# Fitting a minibinder to a grass pentacotripeptide-repeat region

The target is the pentacotripeptide-repeat region of a PRORP domain-containing protein from Poaceae: MPTLTPAFALLTVIRHHPLRPSPLPLATPLLGHLLSRRRAREAASVVRWLCRPDSPQRPDSATFAVAVAGLCRLEDPRNALAALREMAMDGIRISAKLRESVRDAMLQDARIEEAWALEAAMKQPDAGKLVELVQKLLEEWED

The starting design is an 83-residue minibinder: SKKKKSVKKVAKKLAKAFAKILAKLAKKKPGFSKKDIEKTKSSFKDVIKKILKSDDDDDDDDDDLKFILTFLKQLIKIYKQYL

The predicted pose of the binder on its target:
């Protein structure tokens, strides 16, 4: 949608605000709205933008959960796993409901062994296995 | 049509309000670079322009327009709190 693309562009200029305010009060509602409009690629772009090294603030637990669950619901497992990896790298706990969403999205994509491996890794208190598994999966996928 | 006319009126008001806030910040906060101010103004104007053109080829995005107005108000609030 033309109007939402300029809103994302406008969001990105907040990083030049001299007091470096958090982008989340703008980014989190934009992400939710994009997902509700089934705009998975654009939603993933917002997450990637928040995760850049020069971002004033990375997604919080609620923002990551919305992103991962929404991308799973929109049948975009590549971008859902990319967001999940960032969430895991930040040490954010992955709720049982979110684990089920990821598992179910992989099962729906006919990736049976990956679904169970991801669910087991997400239950581990240490994120290392999950990050490694997601990175392996993302590298195996073309695109 | 009445809804879109009201949205356009609000959008024009927000554009004027934001321009005034940016001008005041440029005077009070010399750390704002001219380049950043102009980029911010340009990006805001692009959003306003899209709202003003929406009647020609947009038929079902009332939720998007409502969201955009709320988004613009929140952006203005973020900048205004530093005056």
């Amino acid at each position: 949608m033309p109007t939402l693309t300029p809103a994302f562009a406008l969001l990105t200029v907040i990083r030049h605000h001299p007091l470096r305010p958090s982008p989340l009060p703008l980014a989190t509602p934009l992400l939710g709205h994009l997902l509700s409009r089934r705009r998975a690629r654009e939603a993933a772009s917002v997450v990637r933008w928040l995760c850049r090294p020069d971002s004033p603030q990375r997604p919080d637990s609620a923002t990551f959960a919305v992103a991962v669950a929404g991308l799973c619901r929109l049948e975009d497992p590549r971008n859902a796993l990319a967001a999940l990896r960032e969430m895991a790298m930040d040490g954010i706990r992955i709720s049982a409901k979110l684990r089920e969403s990821v598992r179910d999205a992989m099962l729906q994509d006919a990736r049976i062994e990956e679904a169970w491996a991801l669910e087991a890794a997400m239950k581990q208190p240490d994120a290392g296995k999950l990050v490694e598994l997601v990175q392996k999966l993302l590298e195996e996928w073309e695109d | 049509s009445k809804k879109k006319k009201s949205v356009k009126k609000v959008a024009k008001k927000l554009a004027k309000a934001f321009a005034k806030i940016l001008a005041k910040l440029a005077k009070k906060k010399p750390g704002f670079s001219k380049k950043d101010i102009e980029k911010t103004k340009s990006s805001f104007k692009d959003v306003i322009k899209k709202i003003l053109k929406s009647d020609d080829d947009d038929d079902d995005d009332d939720d998007d327009l409502k969201f955009i107005l709320t988004f613009l108000k929140q952006l203005i609030k973020i900048y205004k709190q530093y005056l």

The target site is a largely nonpolar helical surface that includes P6, A7, L10, V13, I14, L26, P29 and L30. A target loop carrying H17, P18, L19 and P21 borders one end, and H33 and R37 border the other. The binder meets it mainly with helices 2 and 3.

Every effect reported here rests on a model's assessment of a predicted interface, so structures and outcomes alike are computed rather than measured. Each design is made from, and compared with, the current lead, initially the starting design.

## The binder's two contact helices

Problem: What happens when T40S in helix 2 is combined with L72R, Q74A and L75Y in helix 3?

Solution: The design ranks far lower, and the model cannot place it reliably. In the lead, T40 rests on target V13, Q74 on target L26, and L75 between target L10 and L26. A bulky tyrosine at 75 and a charge at 72, near target L10, may suit this nonpolar surface poorly, though no single change can be blamed.

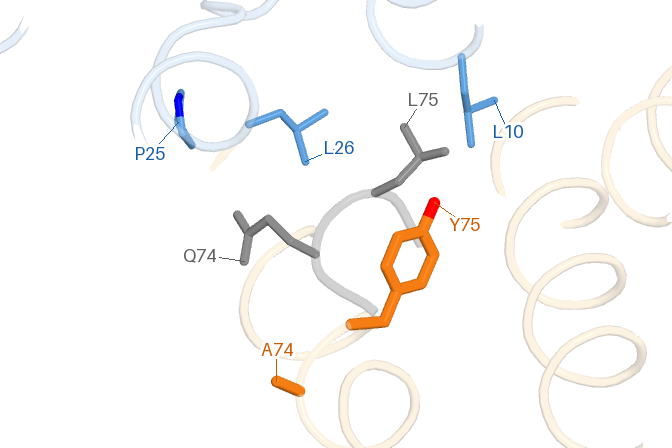
L75Y and Q74A are overlaid on the earlier pose, with old side chains gray, new ones orange and target L10, P25 and L26 blue. Only one of the repeated predictions is pictured each time, with dashes for its possible hydrogen bonds; only those that persist from model to model count as bonds in the text.

Problem: How does K45N, in helix 2, fare?

Solution: It comes out ahead in the prediction and becomes the current lead. Neither lysine nor asparagine touches the target consistently here. Elsewhere, target R37 trades a salt bridge with binder D61 for a backbone hydrogen bond from binder D60. The contacts do not clearly explain the gain.

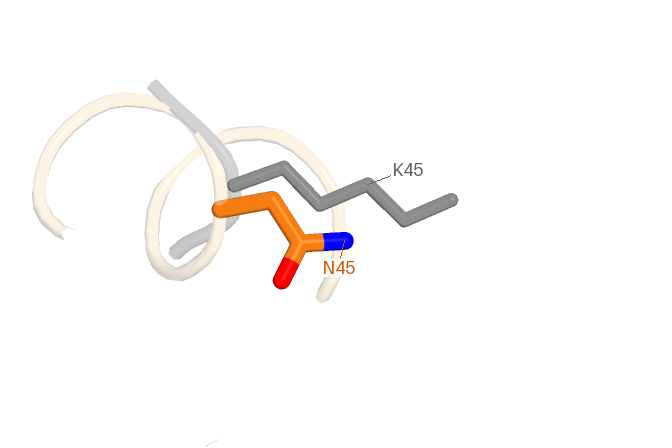
K45N is shown with no target residue near enough to draw.

Problem: D46V replaces an acid in helix 2 with a nonpolar side chain. What follows?

Solution: Computed binding is essentially unchanged, and D46 stays. Valine reaches target P6, whereas aspartate has no lasting partner on the target. An added nonpolar contact does not necessarily improve a design.

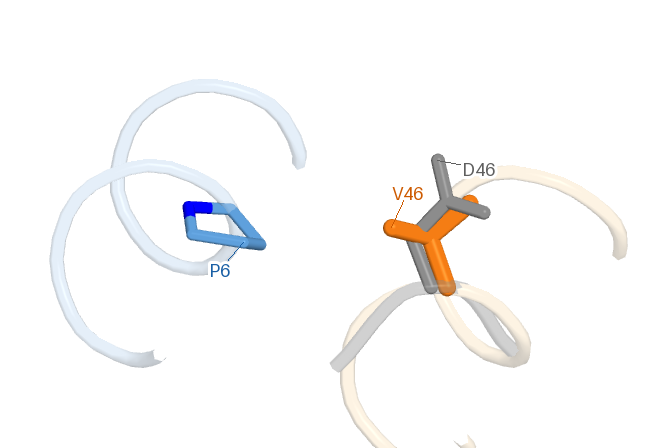
D46V is shown beside target P6.

## Around target H33 and the H17 loop

Problem: What does F67H do in helix 3?

Solution: The design is predicted to bind more weakly. Histidine lies against target P29, L30 and H33 just as phenylalanine does, but its more polar ring is probably a poorer match for proline and leucine. Farther along the helix, binder I78 loses target I14.

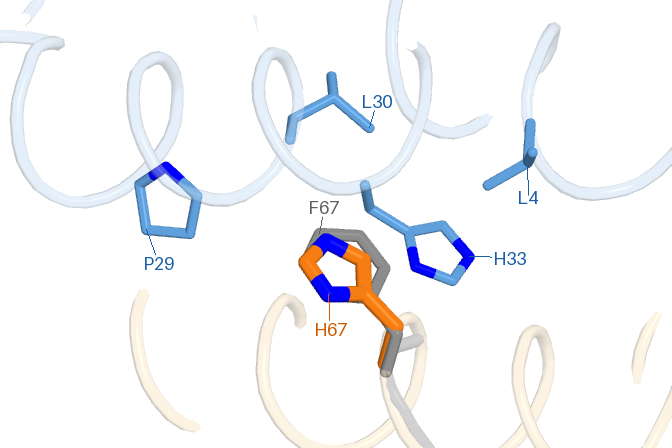
F67H is shown with target L4, P29, L30 and H33.

Problem: Where does a design with D36H, V47W, D63T and F67L rank?

Solution: It ranks far lower. H36 moves from target H16 to V13, H17 and P18, W47 adds target A7 to P6 and L10, and positions 63 and 67 keep their neighbours. However, binder F44 loses target L10, D64 loses target L4, and D60 loses its backbone hydrogen bond to target R37. The larger side chains on helix 2 may push the binder out of register.

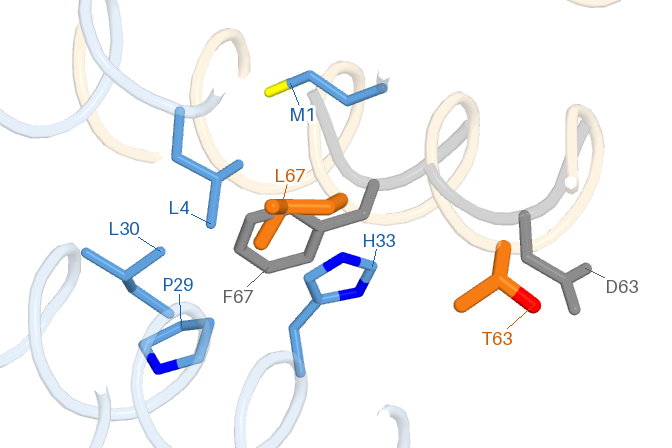
F67L and D63T are shown with target M1, L4, P29, L30 and H33.

Problem: What is the effect of K29I, Q74W, I78K and Y79L together?

Solution: By the model, this design is much less likely to bind, and its position is uncertain. The lead's I78 sits among target I14, P21 and L26, a poor setting for a charged lysine. Tryptophan may also crowd target L26, and Y79L removes a ring from target H17. These possible causes cannot be separated.

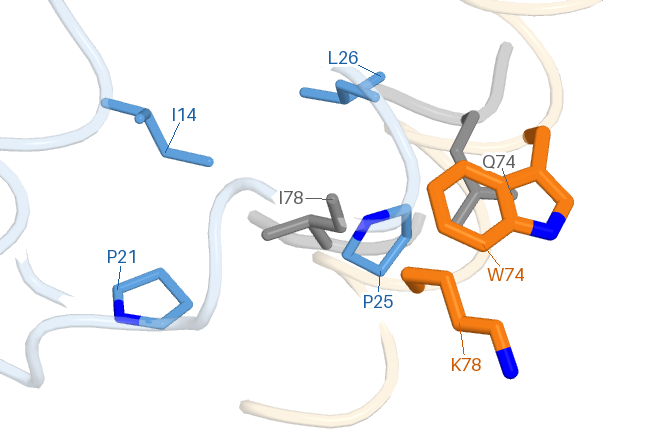
Q74W and I78K are overlaid on the earlier pose near target I14, P21, P25 and L26.

Problem: F32Y adds a hydroxyl to a ring in a binder loop. How does it compare?

Solution: It ranks about level, so F32 stays. Phenylalanine touches target H17 and P18, while tyrosine keeps only P18, which suggests some tolerance at this edge.

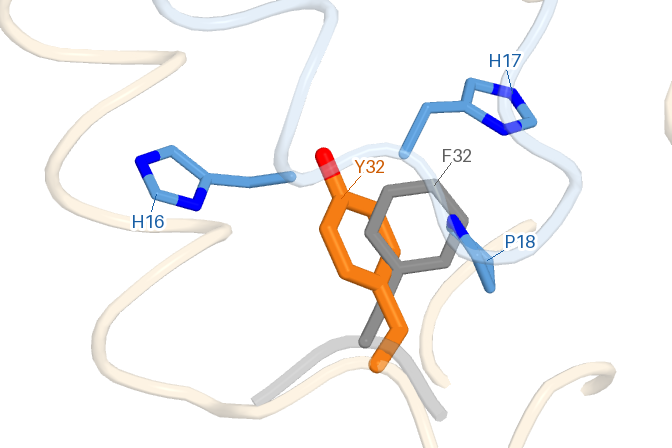
F32Y is shown with target H16, H17 and P18.

Problem: What comes of combining K39R, D64E, L75E and I78V?

Solution: Computed binding goes down sharply. E64 keeps the polar links to target H33 and R37 and even adds a salt bridge to target R39. But E75 puts a carboxylate against target L10 and L26, where shedding its water is probably costly. V78 exchanges target P21 and L26 for P25, binder R39 finds no regular partner, and binder S43 and F44 leave target L10. The extra salt bridge does not rescue the combination.

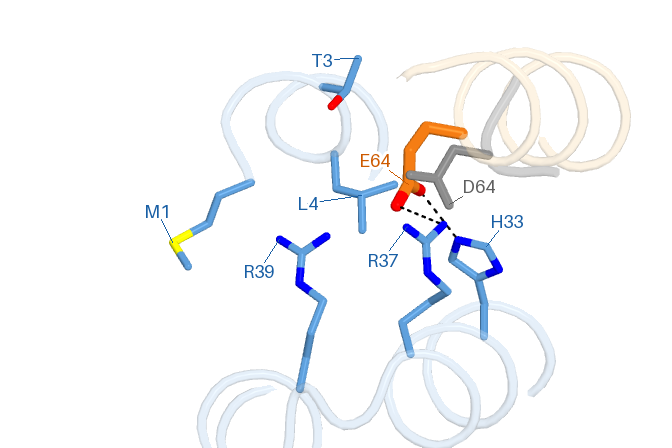
D64E is shown with target T3, L4, H33, R37 and R39.

Problem: How does the model treat F32L, T40F, L72F and Y82H?

Solution: The design falls far behind, with no dependable placement. In the lead, F32 and Y82 cover the target loop between H17 and P21, T40 meets target V13, and L72 grazes target L10. Shrinking the loop's partners while enlarging 40 and 72 could spoil the fit in both regions.

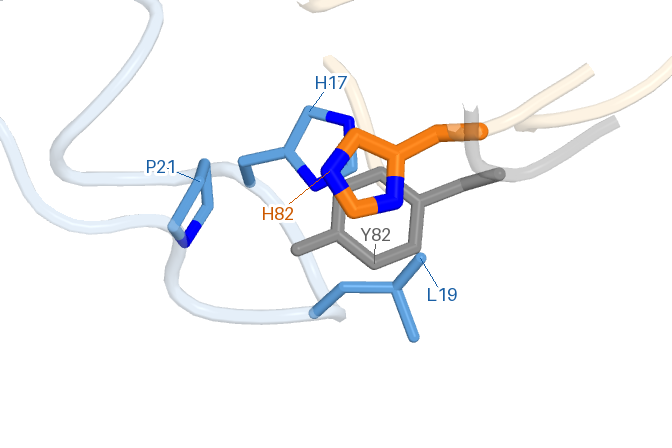
Y82H is shown with target H17, L19 and P21.

## The nonpolar centre and the edge at target R37

Problem: What results from F44L, D60N, F67M and Y79H?

Solution: Predicted binding is much weaker. L44 no longer reaches target L10, and neutral N60 hydrogen-bonds to target R37 without the former salt bridge. Binder D64 also switches from target R37 to R39. M67 and H79 retain their predecessors' partners, so the losses at target L10 and R37 are plausible, though unproven, causes.

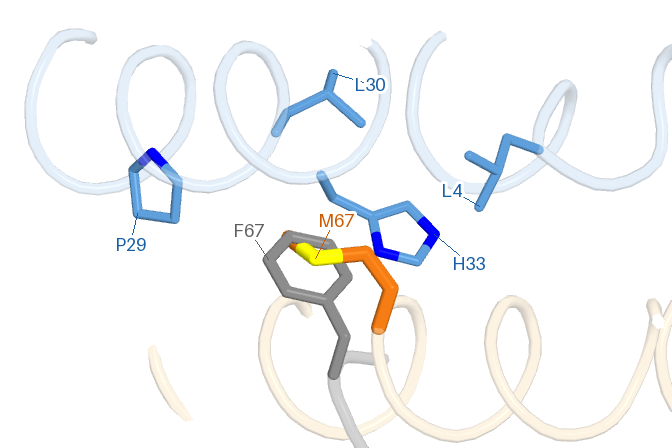
F67M is shown with target L4, P29, L30 and H33.

Problem: V47W, D64Y, F71W and Y79W each install a larger, aromatic side chain. What is the outcome?

Solution: The design ranks far below the lead, and the model finds no convincing complex. F71 is already surrounded by target A7, L10, L11, L26 and L30, so tryptophan may not fit. Tyrosine at 64 also cannot form aspartate's salt bridge with target R37.

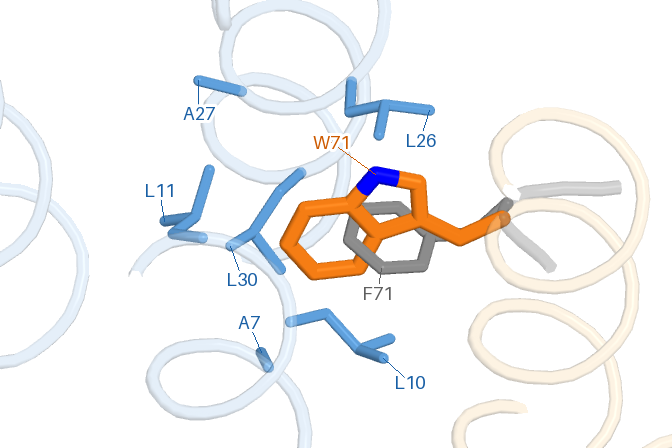
F71W is shown among target A7, L10, L11, L26, A27 and L30.

Problem: How do I51S, D61G, F71L and Y82F perform together?

Solution: They come out behind in the prediction. L71 keeps target A7, L10 and L26 but loses L11 and L30, and F82 loses target H17. S51 only brushes target P6, and position 61 still has no stable contact. Binder S43 and F44 also leave target L10. Thinner packing overall may be responsible, but it cannot be assigned to one change.

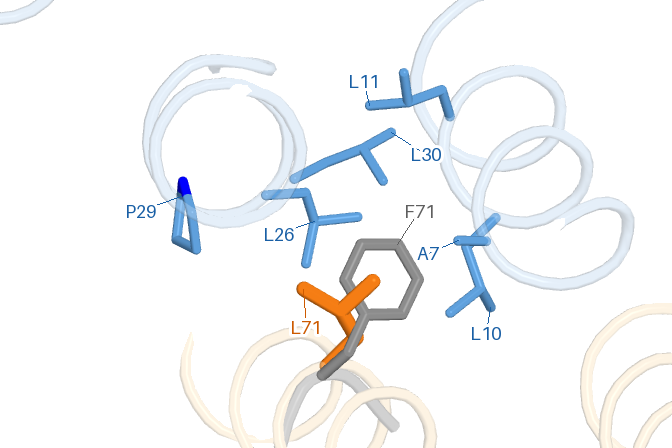
F71L is shown among target A7, L10, L11, L26, P29 and L30.

Problem: D64N removes a charge while keeping nearly the same shape. What happens?

Solution: Computed binding goes down. Asparagine keeps the contact with target L4 and the hydrogen bond to H33, and adds a hydrogen bond to the backbone of target P2. It loses the salt bridge to target R37. Since this change stands alone, the charge probably matters, although binder S43 and F44 also slip off target L10.

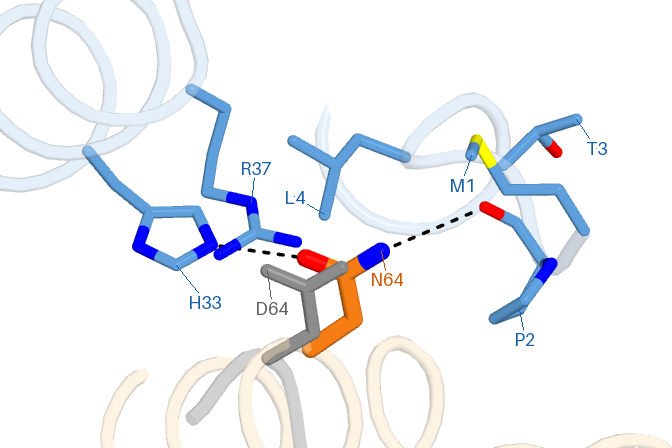
D64N is shown with target P2, L4, H33 and R37.

Problem: Where do D36A, F67L, F71L and L72I leave the design?

Solution: It is predicted to bind more tightly and becomes the current lead, carrying these changes along with K45N. A36 touches target P18 instead of H16, and L67 keeps target P29, L30 and H33. L71 trades target L11 and L30 for P29, while I72 settles against target L10, which L72 only skims. Binder S43 and F44 gain target V13, although some contacts go, including binder L75 with target L10.

Smaller side chains may let both helices seat better. F67L and F71L each appear earlier in a losing combination, so their value may depend on their company, and no single change earns the credit.

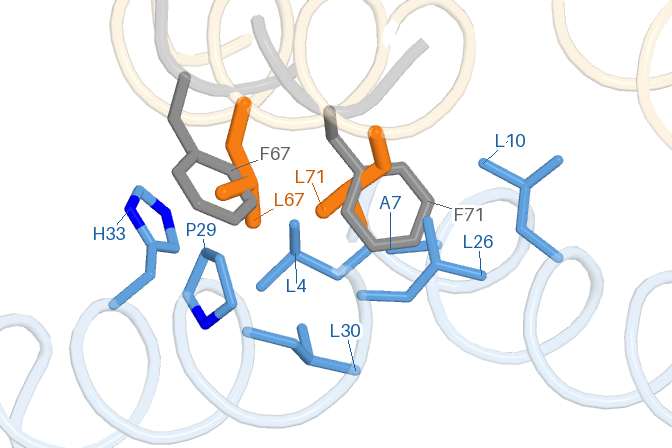
F71L and F67L are shown with target A7, L10, L26, P29, L30 and H33.

## The surface around target V13

Problem: What does T40L do in helix 2?

Solution: The design ranks lower. Threonine lightly touches target V13 and H16. Leucine presses on H16, but binder S43 and F44 lose target V13, suggesting that the longer side chain props the helix away from the surface.

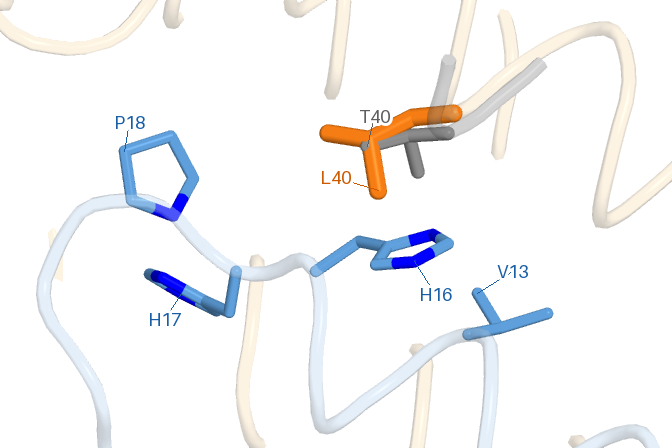
T40L is shown with target V13, H16, H17 and P18.

Problem: What follows from S43R, L67R, L71F and Q74N?

Solution: The model finds binding far less likely and offers no trustworthy arrangement. In the lead, S43 lies against target V13, and L67 against target P29, L30 and H33. Long, charged arginines probably suit neither spot. F71 is tolerated in earlier leads and Q74 hardly meets the target, making those changes less obvious suspects.

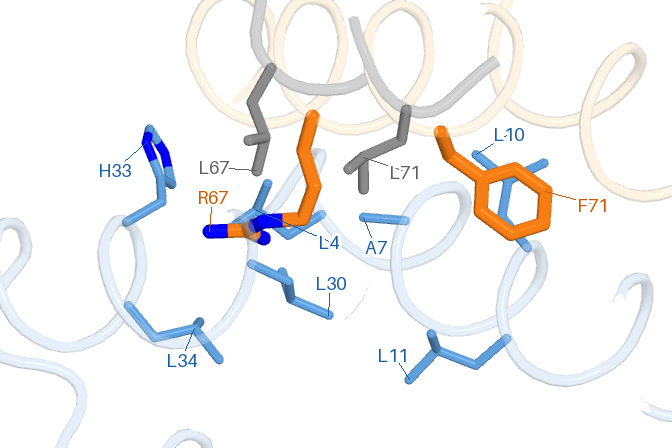
L71F and L67R are overlaid on the earlier pose near target A7, L10, L11, L30 and H33.

Problem: Y79F removes a hydroxyl from helix 3. How does it fare?

Solution: It is predicted to bind more weakly, and Y79 stays. The ring still rests on target H17, but the hydrogen bond to the backbone of target V13 disappears. Binder F44, K50 and L71 also lose target V13, T5 and L10, respectively, so the hydroxyl may help position the wider interface.

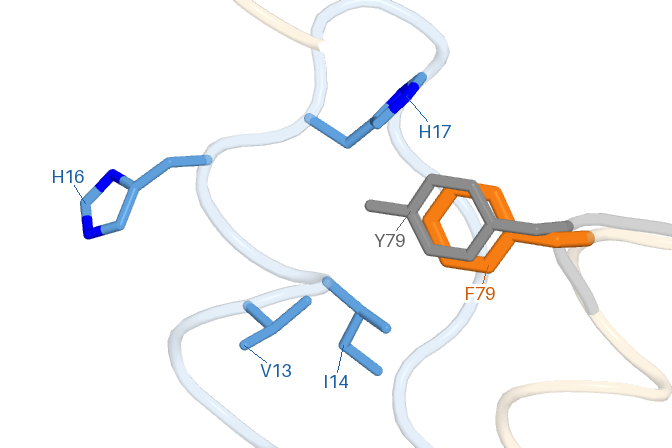
Y79F is shown with target V13, I14, H16 and H17.

## The whole interface

The best design carries D36A, K45N, F67L, F71L and L72I, and ranks far above the start with a confidently predicted interface: SKKKKSVKKVAKKLAKAFAKILAKLAKKKPGFSKKAIEKTKSSFNDVIKKILKSDDDDDDDDDDLKLILTLIKQLIKIYKQYL

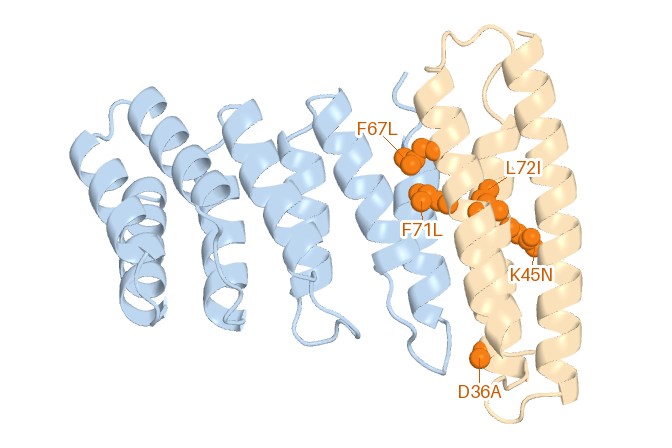
The final complex shows the target in pale blue, the binder in pale orange and side chains that differ from the start as orange spheres.

The predictions favor a continuous nonpolar binder face. F44, V47 and I51 on helix 2 cover the target from P6 to V13. On helix 3, L67, I68, L71, I72, L75 and I78 spread over target A7, L10, I14, L26, P29 and their neighbours, with leucine and isoleucine working well in combination. The binder's aromatic F32, Y79 and Y82 meet the target's H17 loop.

Polar groups are favored at the ends of this face: an acid at binder position 64 for target H33 and R37, and a tyrosine hydroxyl at 79 for the backbone of target V13. The best design also has small residues at 36, 40 and 43, and asparagine at 45, whose benefit is unexplained.

Single changes argue against histidine at 67, leucine at 40, and removing the charge at 64 or the hydroxyl at 79. Less directly, the combinations argue against charges at 43, 67, 72, 75 or 78, and against tryptophans crowded into the interface.